Side-chain swaps in a nanobody against a pyocin immunity protein

The target was a pyocin S6 family toxin immunity protein from Pseudomonas.

Target sequence: MSEDDNKAGSPTLQRRNERDQQNLMFLCIAGFFPDGHENEFVQFELDVAPEFNQAVLDLIGWSSLEDGVRHGVVELTATQVRQIENVLGKPIPSDLDIYISVFA

Starting nanobody, numbered sequentially along the chain: EVQLLESGGGEVQPGGSLRLSCAASGFSVEYSLMSWYRQAPGKQREWVSTIVTPEVIAYAESVKGRFTISRDNAKNTLYLQMSSLRAEDTAVYYCAALVLDSEGHVVGYYWGQGTLVTVKP

Here is the predicted structure of the unmutated complex.
Amino acid sequence: MSEDDNKAGSPTLQRRNERDQQNLMFLCIAGFFPDGHENEFVQFELDVAPEFNQAVLDLIGWSSLEDGVRHGVVELTATQVRQIENVLGKPIPSDLDIYISVFA
Amino acid sequence: EVQLLESGGGEVQPGGSLRLSCAASGFSVEYSLMSWYRQAPGKQREWVSTIVTPEVIAYAESVKGRFTISRDNAKNTLYLQMSSLRAEDTAVYYCAALVLDSEGHVVGYYWGQGTLVTVKP
Repeated sequence: MSEDDNKAGSPTLQRRNERDQQNLMFLCIAGFFPDGHENEFVQFELDVAPEFNQAVLDLIGWSSLEDGVRHGVVELTATQVRQIENVLGKPIPSDLDIYISVFA
Repeated sequence: EVQLLESGGGEVQPGGSLRLSCAASGFSVEYSLMSWYRQAPGKQREWVSTIVTPEVIAYAESVKGRFTISRDNAKNTLYLQMSSLRAEDTAVYYCAALVLDSEGHVVGYYWGQGTLVTVKP
């Protein structure tokens, strides 16, 4: 049986299922060019390591990962992005619209 | 090419039910973060429900117990079963997807065109 070339991947879901055995949910940060840009694809992606979950949740005002699910996909303010950069010790591009969501 | 096509909207009496559908193509609903939003005329868009996995589902407080989000992976379709509908549920309902590629990385964030639900006063 042939796979549909347009479907999102199956092999990475297996890795996320392994994360489910260790951690049921995780925070994903994604960046896109602002509206009106011809390139609509993701430009930046960062999964938050579990040891940083609580610090990031505190910065964005979510009480838990479970609470975060009810927000869907949320755009971060420039201030929140800088705070998260400091917590994670990883640069986040300042010229993108940055979103955070809870994955499982 | 990613596409989301909502359907199932219509006019209904208070207390009635509707099932909304969002047919997806170009990606897998099973592996993507799928949400419903709604927007009443002259108001800001409001989050309604999100399904991350069959075990990780959330609802806005205003719809909890009345609406059920689900998906049919074989048909690559997201659903919103709405029951006990009220006048304040009148809105255009939108399907949204945070889409993953074959390696599980985020591709894009996409919206459908919306489907109108009208609950008569």

The structures and binding outcomes described here were all predictions, with no measured affinities behind them.

The first design made the swap Tyr110→Ser in the nanobody's CDR3 loop, and it was predicted to be harmful. Tyr110 had only grazed the target's Glu40 and Phe41, and the serine version could not be placed reliably on the target. Such light contact did little to explain the loss. The starting nanobody remained the parent sequence, the best so far and the base for further swaps.

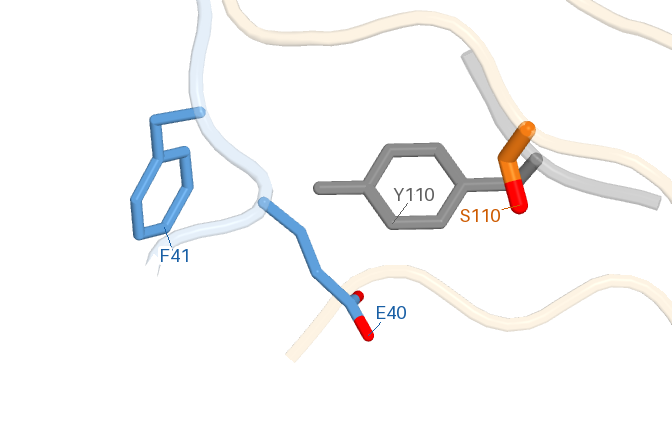
Tyr110→Ser beside target Glu40 and Phe41, with the old side chain in gray, the new one in orange and target residues in blue. The close-ups each come from a single predicted structure, whose polar contacts are dashed; the text goes by what most predictions agree on, which may be fewer bonds.

Pairing Ser28→Tyr in CDR1 with His105→Arg in CDR3 was predicted to be damaging, and neither was kept. Ser28 had no lasting contact with the target, whereas His105 had rested against target Glu45 and hydrogen-bonded to it. Arginine might seem a natural partner for glutamate, but no dependable binding mode emerged. Its length may have suited the site poorly, though the tyrosine could also have been responsible.

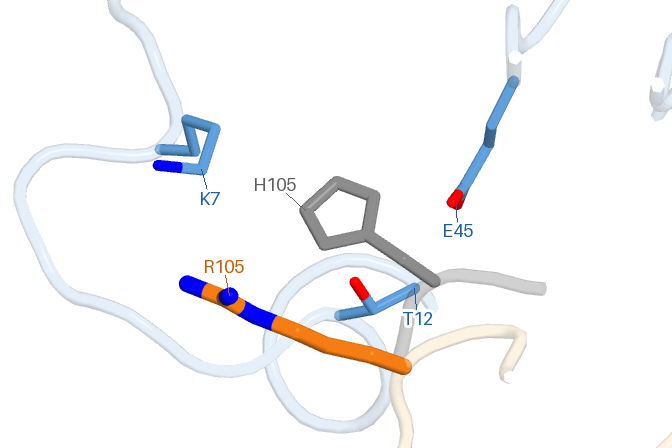
His105→Arg with target Lys7, Thr12 and Glu45.

Two CDR3 swaps, Val99→Ala and Glu103→Asp, were together predicted to be advantageous. Binder position 99 made no consistent contact before or after. Glu103 had a backbone hydrogen bond to target Thr12, while the shorter aspartate merely brushed target Leu13. Elsewhere, binder Tyr59 gained a backbone hydrogen bond to target Arg70, and binder Val106 lost its contact with target Phe103. The nanobody may have settled a little differently, but neither swap could be credited alone. Both entered the parent sequence.

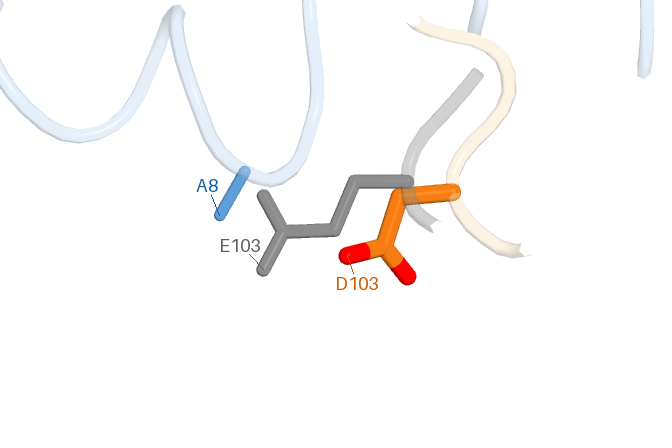
Glu103→Asp near target Ala8, with the old binder laid onto the new pose.

On its own, His105→Asn was predicted to be severely damaging and was dropped. The histidine had hydrogen-bonded to target Glu45, and with asparagine the complex became uncertain. Asparagine can also donate hydrogen bonds, so the reach or shape of the histidine ring probably mattered as well as its polarity.

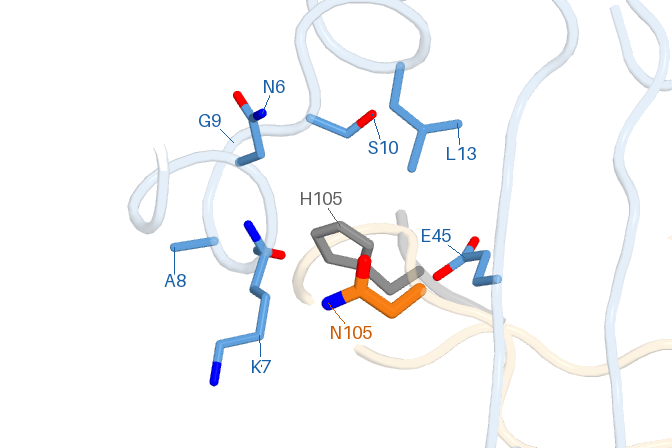
His105→Asn laid onto the earlier design's pose, with target residues including Lys7, Leu13 and Glu45.

The prediction for Tyr109→Trp in CDR3 was that it would be harmful, so the tyrosine stayed. It had nestled against the target's Phe32, Val73 and Tyr99, a largely hydrophobic patch well suited to an aromatic ring. Tryptophan gave no trustworthy placement, suggesting that aromatic character was not enough without the fit of tyrosine.

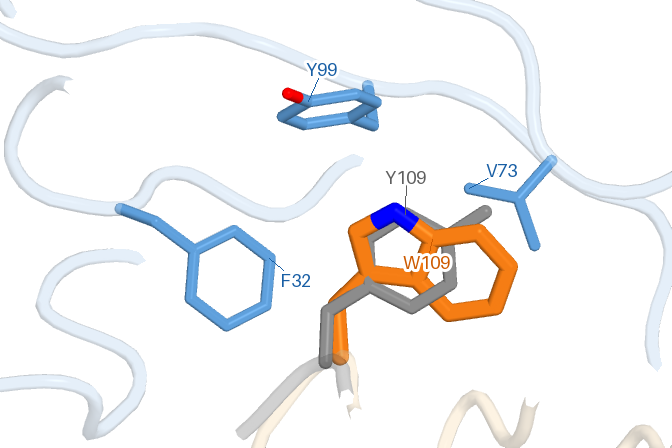
Tyr109→Trp among target Phe32, Val73 and Tyr99.

A design combining Leu100→Ile and His105→Phe in CDR3 was predicted to be damaging and was set aside. Leu100 had lain against target Phe103, and His105 had bonded to target Glu45. The new contacts could not be established. Phenylalanine keeps a ring but cannot form that hydrogen bond, a plausible cause that could not be separated from the altered branching at position 100.

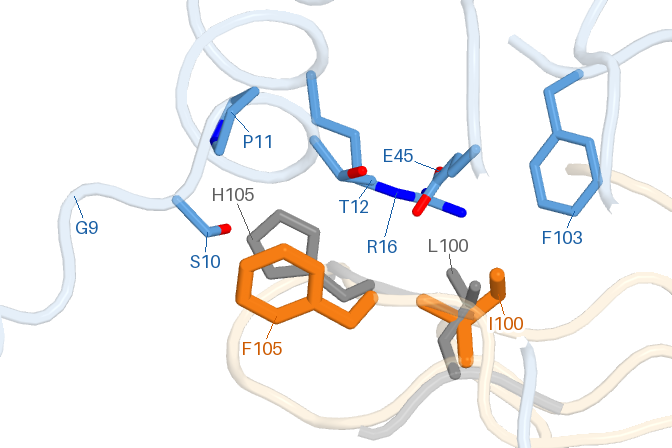
His105→Phe and Leu100→Ile with target residues including Arg16, Glu45 and Phe103.

His105→Asn returned alongside Val107→Ile, also in CDR3, and the pair was predicted to be very harmful. Val107 had pressed against target Phe41 while its backbone hydrogen-bonded to that of target Val42. The design had no reliable pose and was discarded. Since the asparagine had been highly damaging by itself, this said little about isoleucine.

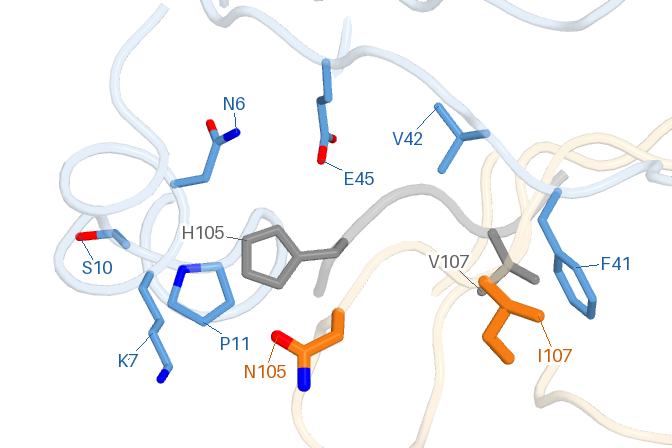
His105→Asn and Val107→Ile with target residues including Phe41, Val42 and Glu45.

The single CDR3 swap Leu98→Gln was predicted to be strongly damaging. Leucine had sat among the target's Phe32, Val73 and Phe103, and glutamine left no convincing complex. A polar amide among these greasy side chains would probably shed water without finding hydrogen-bond partners in return. Leucine was retained.

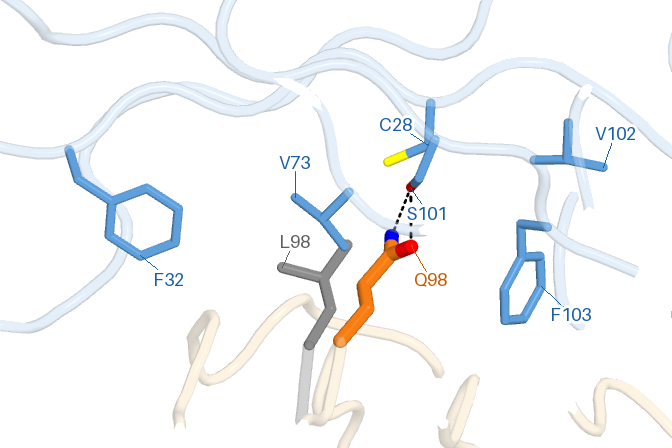
Leu98→Gln with target residues including Phe32, Val73 and Phe103.

Introducing Val52→Trp in CDR2 with Val107→Tyr was predicted to be highly harmful, and both valines stayed. Val52 had met target Phe103 and Ala104, and Val107 had lain along target Phe41 and Val42. With two large rings in their place, the nanobody's position was unresolved. Crowding was a reasonable guess, though it could not be assigned to either site.

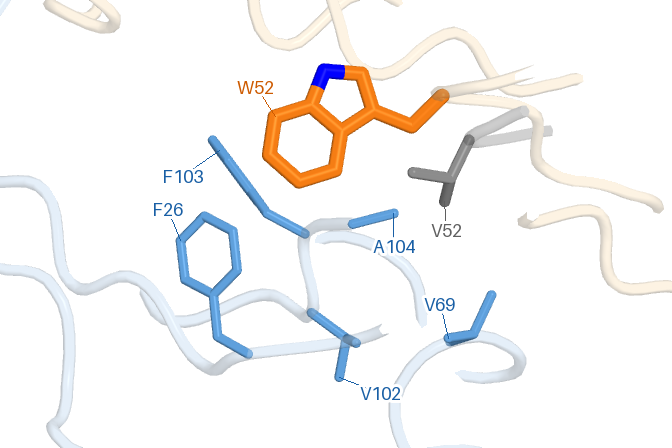
Val52→Trp with target residues including Val69, Phe103 and Ala104.

The next design joined Leu100→Arg to Val107→Ile and was predicted to be strongly advantageous. Arginine preserved leucine's contact with target Phe103 and added a salt bridge to target Glu45, as its hydrocarbon stem and charged tip allow. Isoleucine kept both the packing against target Phe41 and the backbone bond to target Val42, while binder Leu98 lost its contact with Phe103. The salt bridge was a tempting explanation, but the extra nonpolar bulk of isoleucine might also have contributed. Both swaps passed into the parent sequence.

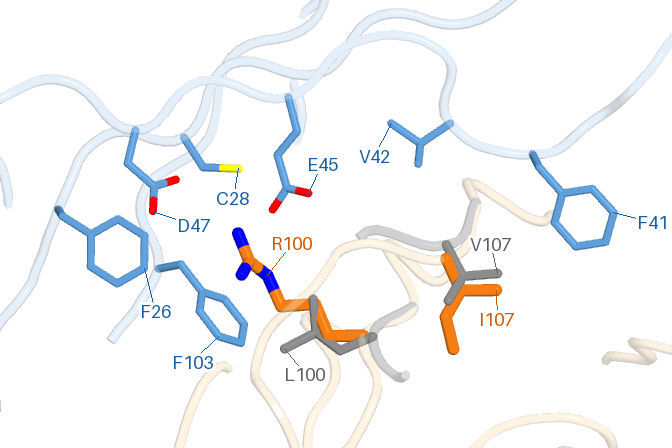
Leu100→Arg and Val107→Ile with target residues including Phe41, Val42, Glu45 and Phe103.

Glu55→Leu in CDR2, together with Arg100→Ser, was predicted to be tolerated, with about the same standing as the parent sequence. Glu55 had made no stable contact, and leucine only skimmed target Asn23. Serine gave up the salt bridge to target Glu45 but still touched target Phe103 and hydrogen-bonded to target Arg16. Binder Val56 also gained contact with target Met25, and binder Leu98 recovered Phe103. These gains may have offset the missing bridge, which appeared to be replaceable. Neither swap was carried forward.

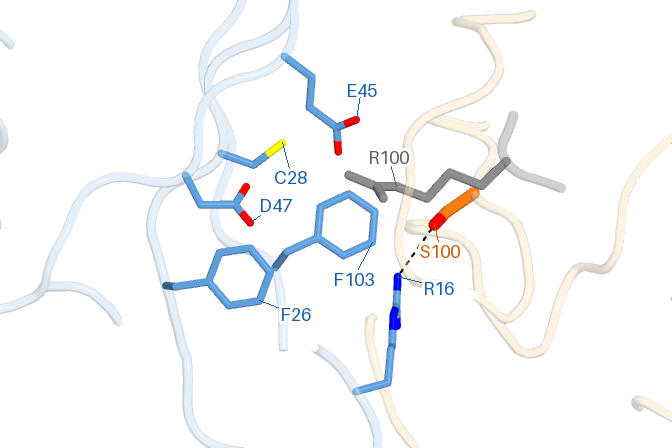
Arg100→Ser with target residues including Arg16, Glu45 and Phe103.

Making Thr50→Ile in CDR2 along with His105→Asp was predicted to be severely harmful, and the pair was dropped. In the parent sequence, Thr50 had lightly touched target Val69 and Gly72, and His105 was by then only just in contact with target Glu45. No credible binding mode remained. Aspartate may have been repelled by that glutamate, although the larger residue at position 50 could have shared the blame.

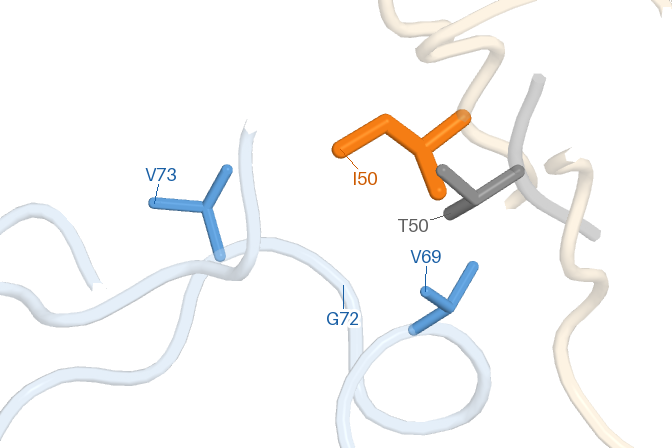
Thr50→Ile beside target Val69, Gly72 and Val73.

Together, Ile107→Tyr and Tyr110→Arg were predicted to be damaging. Tyr107 held the backbone bond to target Val42 but lost the packing against target Phe41. Arg110 formed a salt bridge with target Glu40, and binder Leu98 regained target Phe103, yet binder Arg100 lost its bridge to target Glu45. The new contacts apparently did not repay what was given up, and the parent sequence stood.

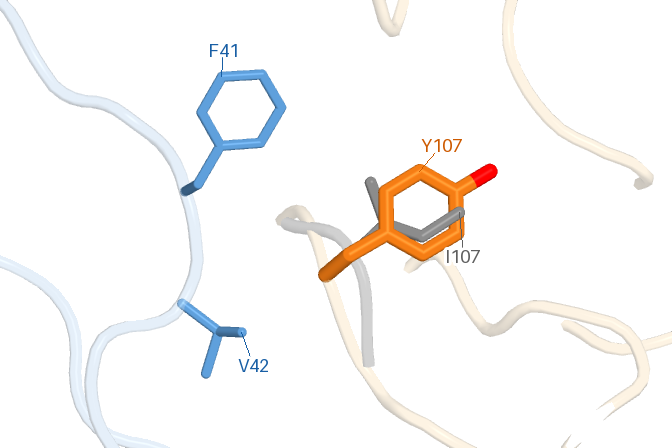
Ile107→Tyr beside target Phe41 and Val42.

The design carrying Val56→Tyr in CDR2 and Tyr109→Pro was predicted to be very damaging and went no further. Val56 had leaned on target Val69, and Tyr109 on target Phe32, Val73 and Tyr99. No clear arrangement replaced these contacts. Proline removes the aromatic ring and constrains the backbone, either of which could have hurt, as could the added bulk at position 56.

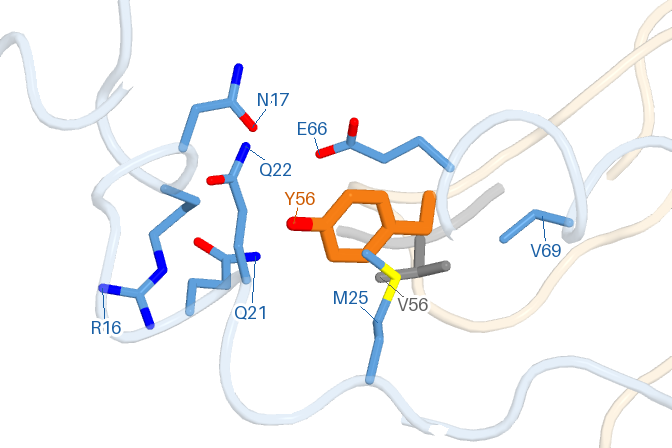
Val56→Tyr with target residues including Met25, Glu66 and Val69.

Tried alone, Tyr109→Glu was predicted to be highly harmful and was rejected. It put a charge where the ring had covered target Phe32, Val73 and Tyr99, and the nanobody could no longer be positioned with confidence. Taken with the tryptophan and proline designs, this suggested that the patch favored a largely nonpolar ring of about tyrosine's size.

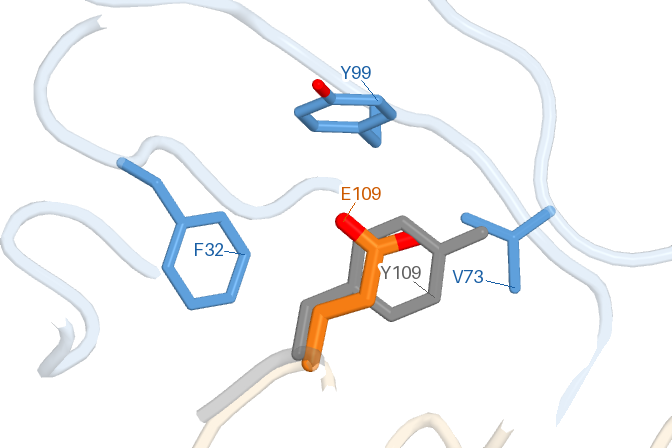
Tyr109→Glu among target Phe32, Val73 and Tyr99.

Leu33→Tyr in CDR1 plus His105→Tyr was predicted to be strongly damaging, leaving the parent sequence unchanged. Leu33 had fitted against target Val73 and Phe103, while His105 had grazed target Glu45. The new complex was too uncertain to read. Tyrosine might have been too large at either position.

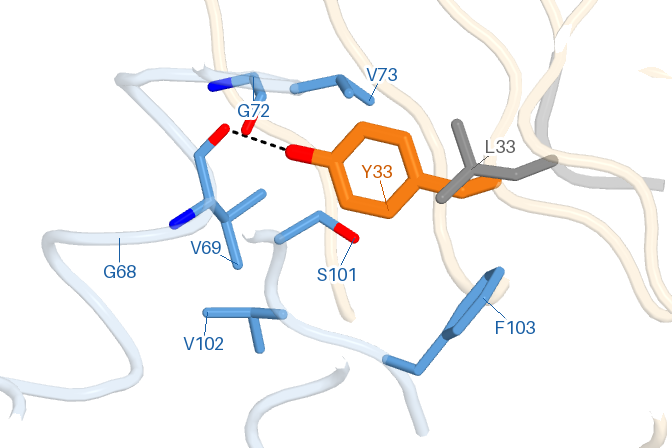
Leu33→Tyr with target residues including Gly72, Val73 and Phe103.

Within CDR2, the combination of Thr50→Ser and Ala58→Val was predicted to be very harmful and was not kept. Thr50 had made glancing contact with target Val69 and Gly72, and Ala58 had tucked against target Val69 and Arg70. Though chemically modest, the swaps left no dependable pose. There may have been little room beyond alanine's methyl group, or threonine may have mattered more than its contacts implied.

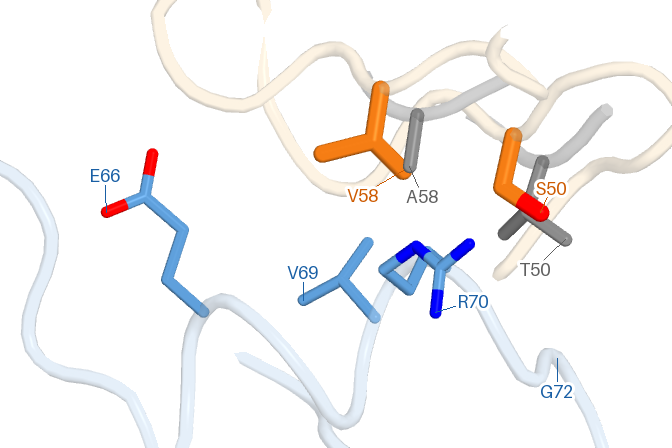
Ala58→Val and Thr50→Ser with target Glu66, Val69, Arg70 and Gly72.

By itself, Arg100→Lys was predicted to be helpful. Lysine stayed against target Phe103 but made no salt bridge with target Glu45. Instead, binder His105 recovered its hydrogen bond to Glu45, and binder Leu98 again reached Phe103. The slimmer side chain may have let its neighbors settle better, which would explain an improvement despite the lost bridge. Lysine joined the parent sequence.

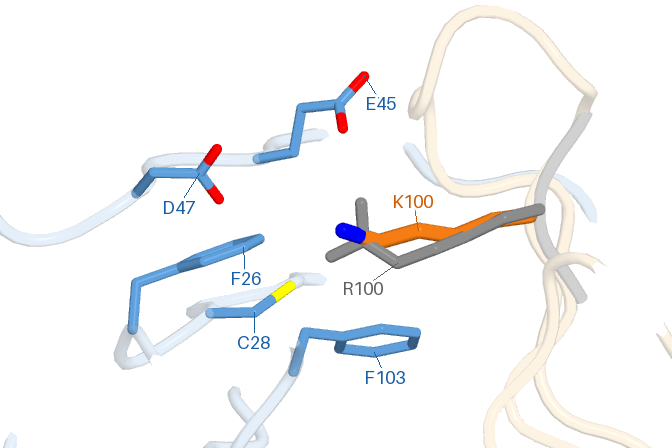
Arg100→Lys with target residues including Glu45, Asp47 and Phe103.

A design with Leu33→Thr and His105→Asn was predicted to be severely damaging and was discarded. Leu33 had contacted target Val73 and Phe103, and His105 had bonded to target Glu45, but the new residues could not be placed reliably. The shorter, more polar threonine may have covered that surface poorly, although asparagine's earlier showing meant it could have accounted for the loss alone.

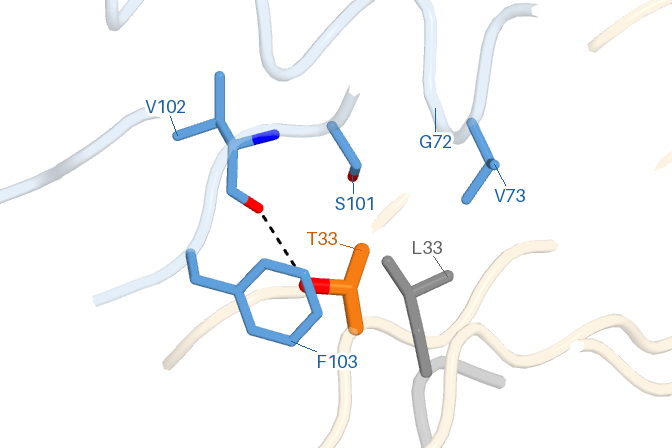
Leu33→Thr with target residues including Val73 and Phe103.

The best design overall carried Val99→Ala, Leu100→Lys, Glu103→Asp and Val107→Ile, all in CDR3. Its interface was modelled with confidence, and the swaps together were predicted to be strongly advantageous over the start.

Its sequence: EVQLLESGGGEVQPGGSLRLSCAASGFSVEYSLMSWYRQAPGKQREWVSTIVTPEVIAYAESVKGRFTISRDNAKNTLYLQMSSLRAEDTAVYYCAALAKDSDGHVIGYYWGQGTLVTVKP

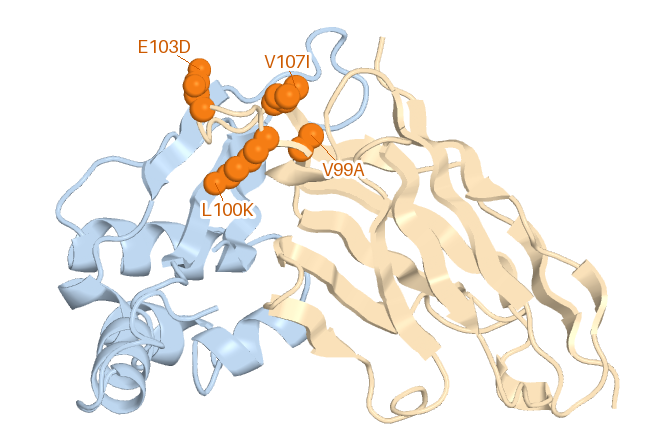
The whole final complex, with the target pale blue, the binder pale orange and side chains that differ from the start as orange spheres.

The predictions favored a binder that covered the target's Phe32, Val73 and Phe103 with closely fitting, largely nonpolar side chains, supplied by Leu33, Leu98 and Tyr109. Single swaps argued against glutamine at binder position 98 and against glutamate or tryptophan at 109. In CDR2, the compact Thr50, Val56 and Ala58 met target Val69, and Val52 met target Phe103 and Ala104. Every design that enlarged one of these fared much worse, though each also held a second swap. Target Arg70 was engaged by binder Trp47, Ala58, the Tyr59 backbone and a salt bridge from Glu61, despite the like charge of binder Lys64 nearby.

Around target Glu45, the predictions favored hydrogen bonds from binder His105 and through the backbone at binder Val106, which also lay against target Ala30, Phe32 and Val42. Every design replacing the histidine lost ground, although only asparagine was tested alone. Binder position 107 did best with a branched aliphatic side chain against target Phe41 and its backbone paired with target Val42. Position 100 was more permissive, keeping contact with target Phe103 through several chemistries, with lysine preferred to arginine. Overall, the predictions favored preserving these contacts and avoiding bulkier rings, polar groups in the hydrophobic patch, and salt bridges gained at the expense of neighboring interactions.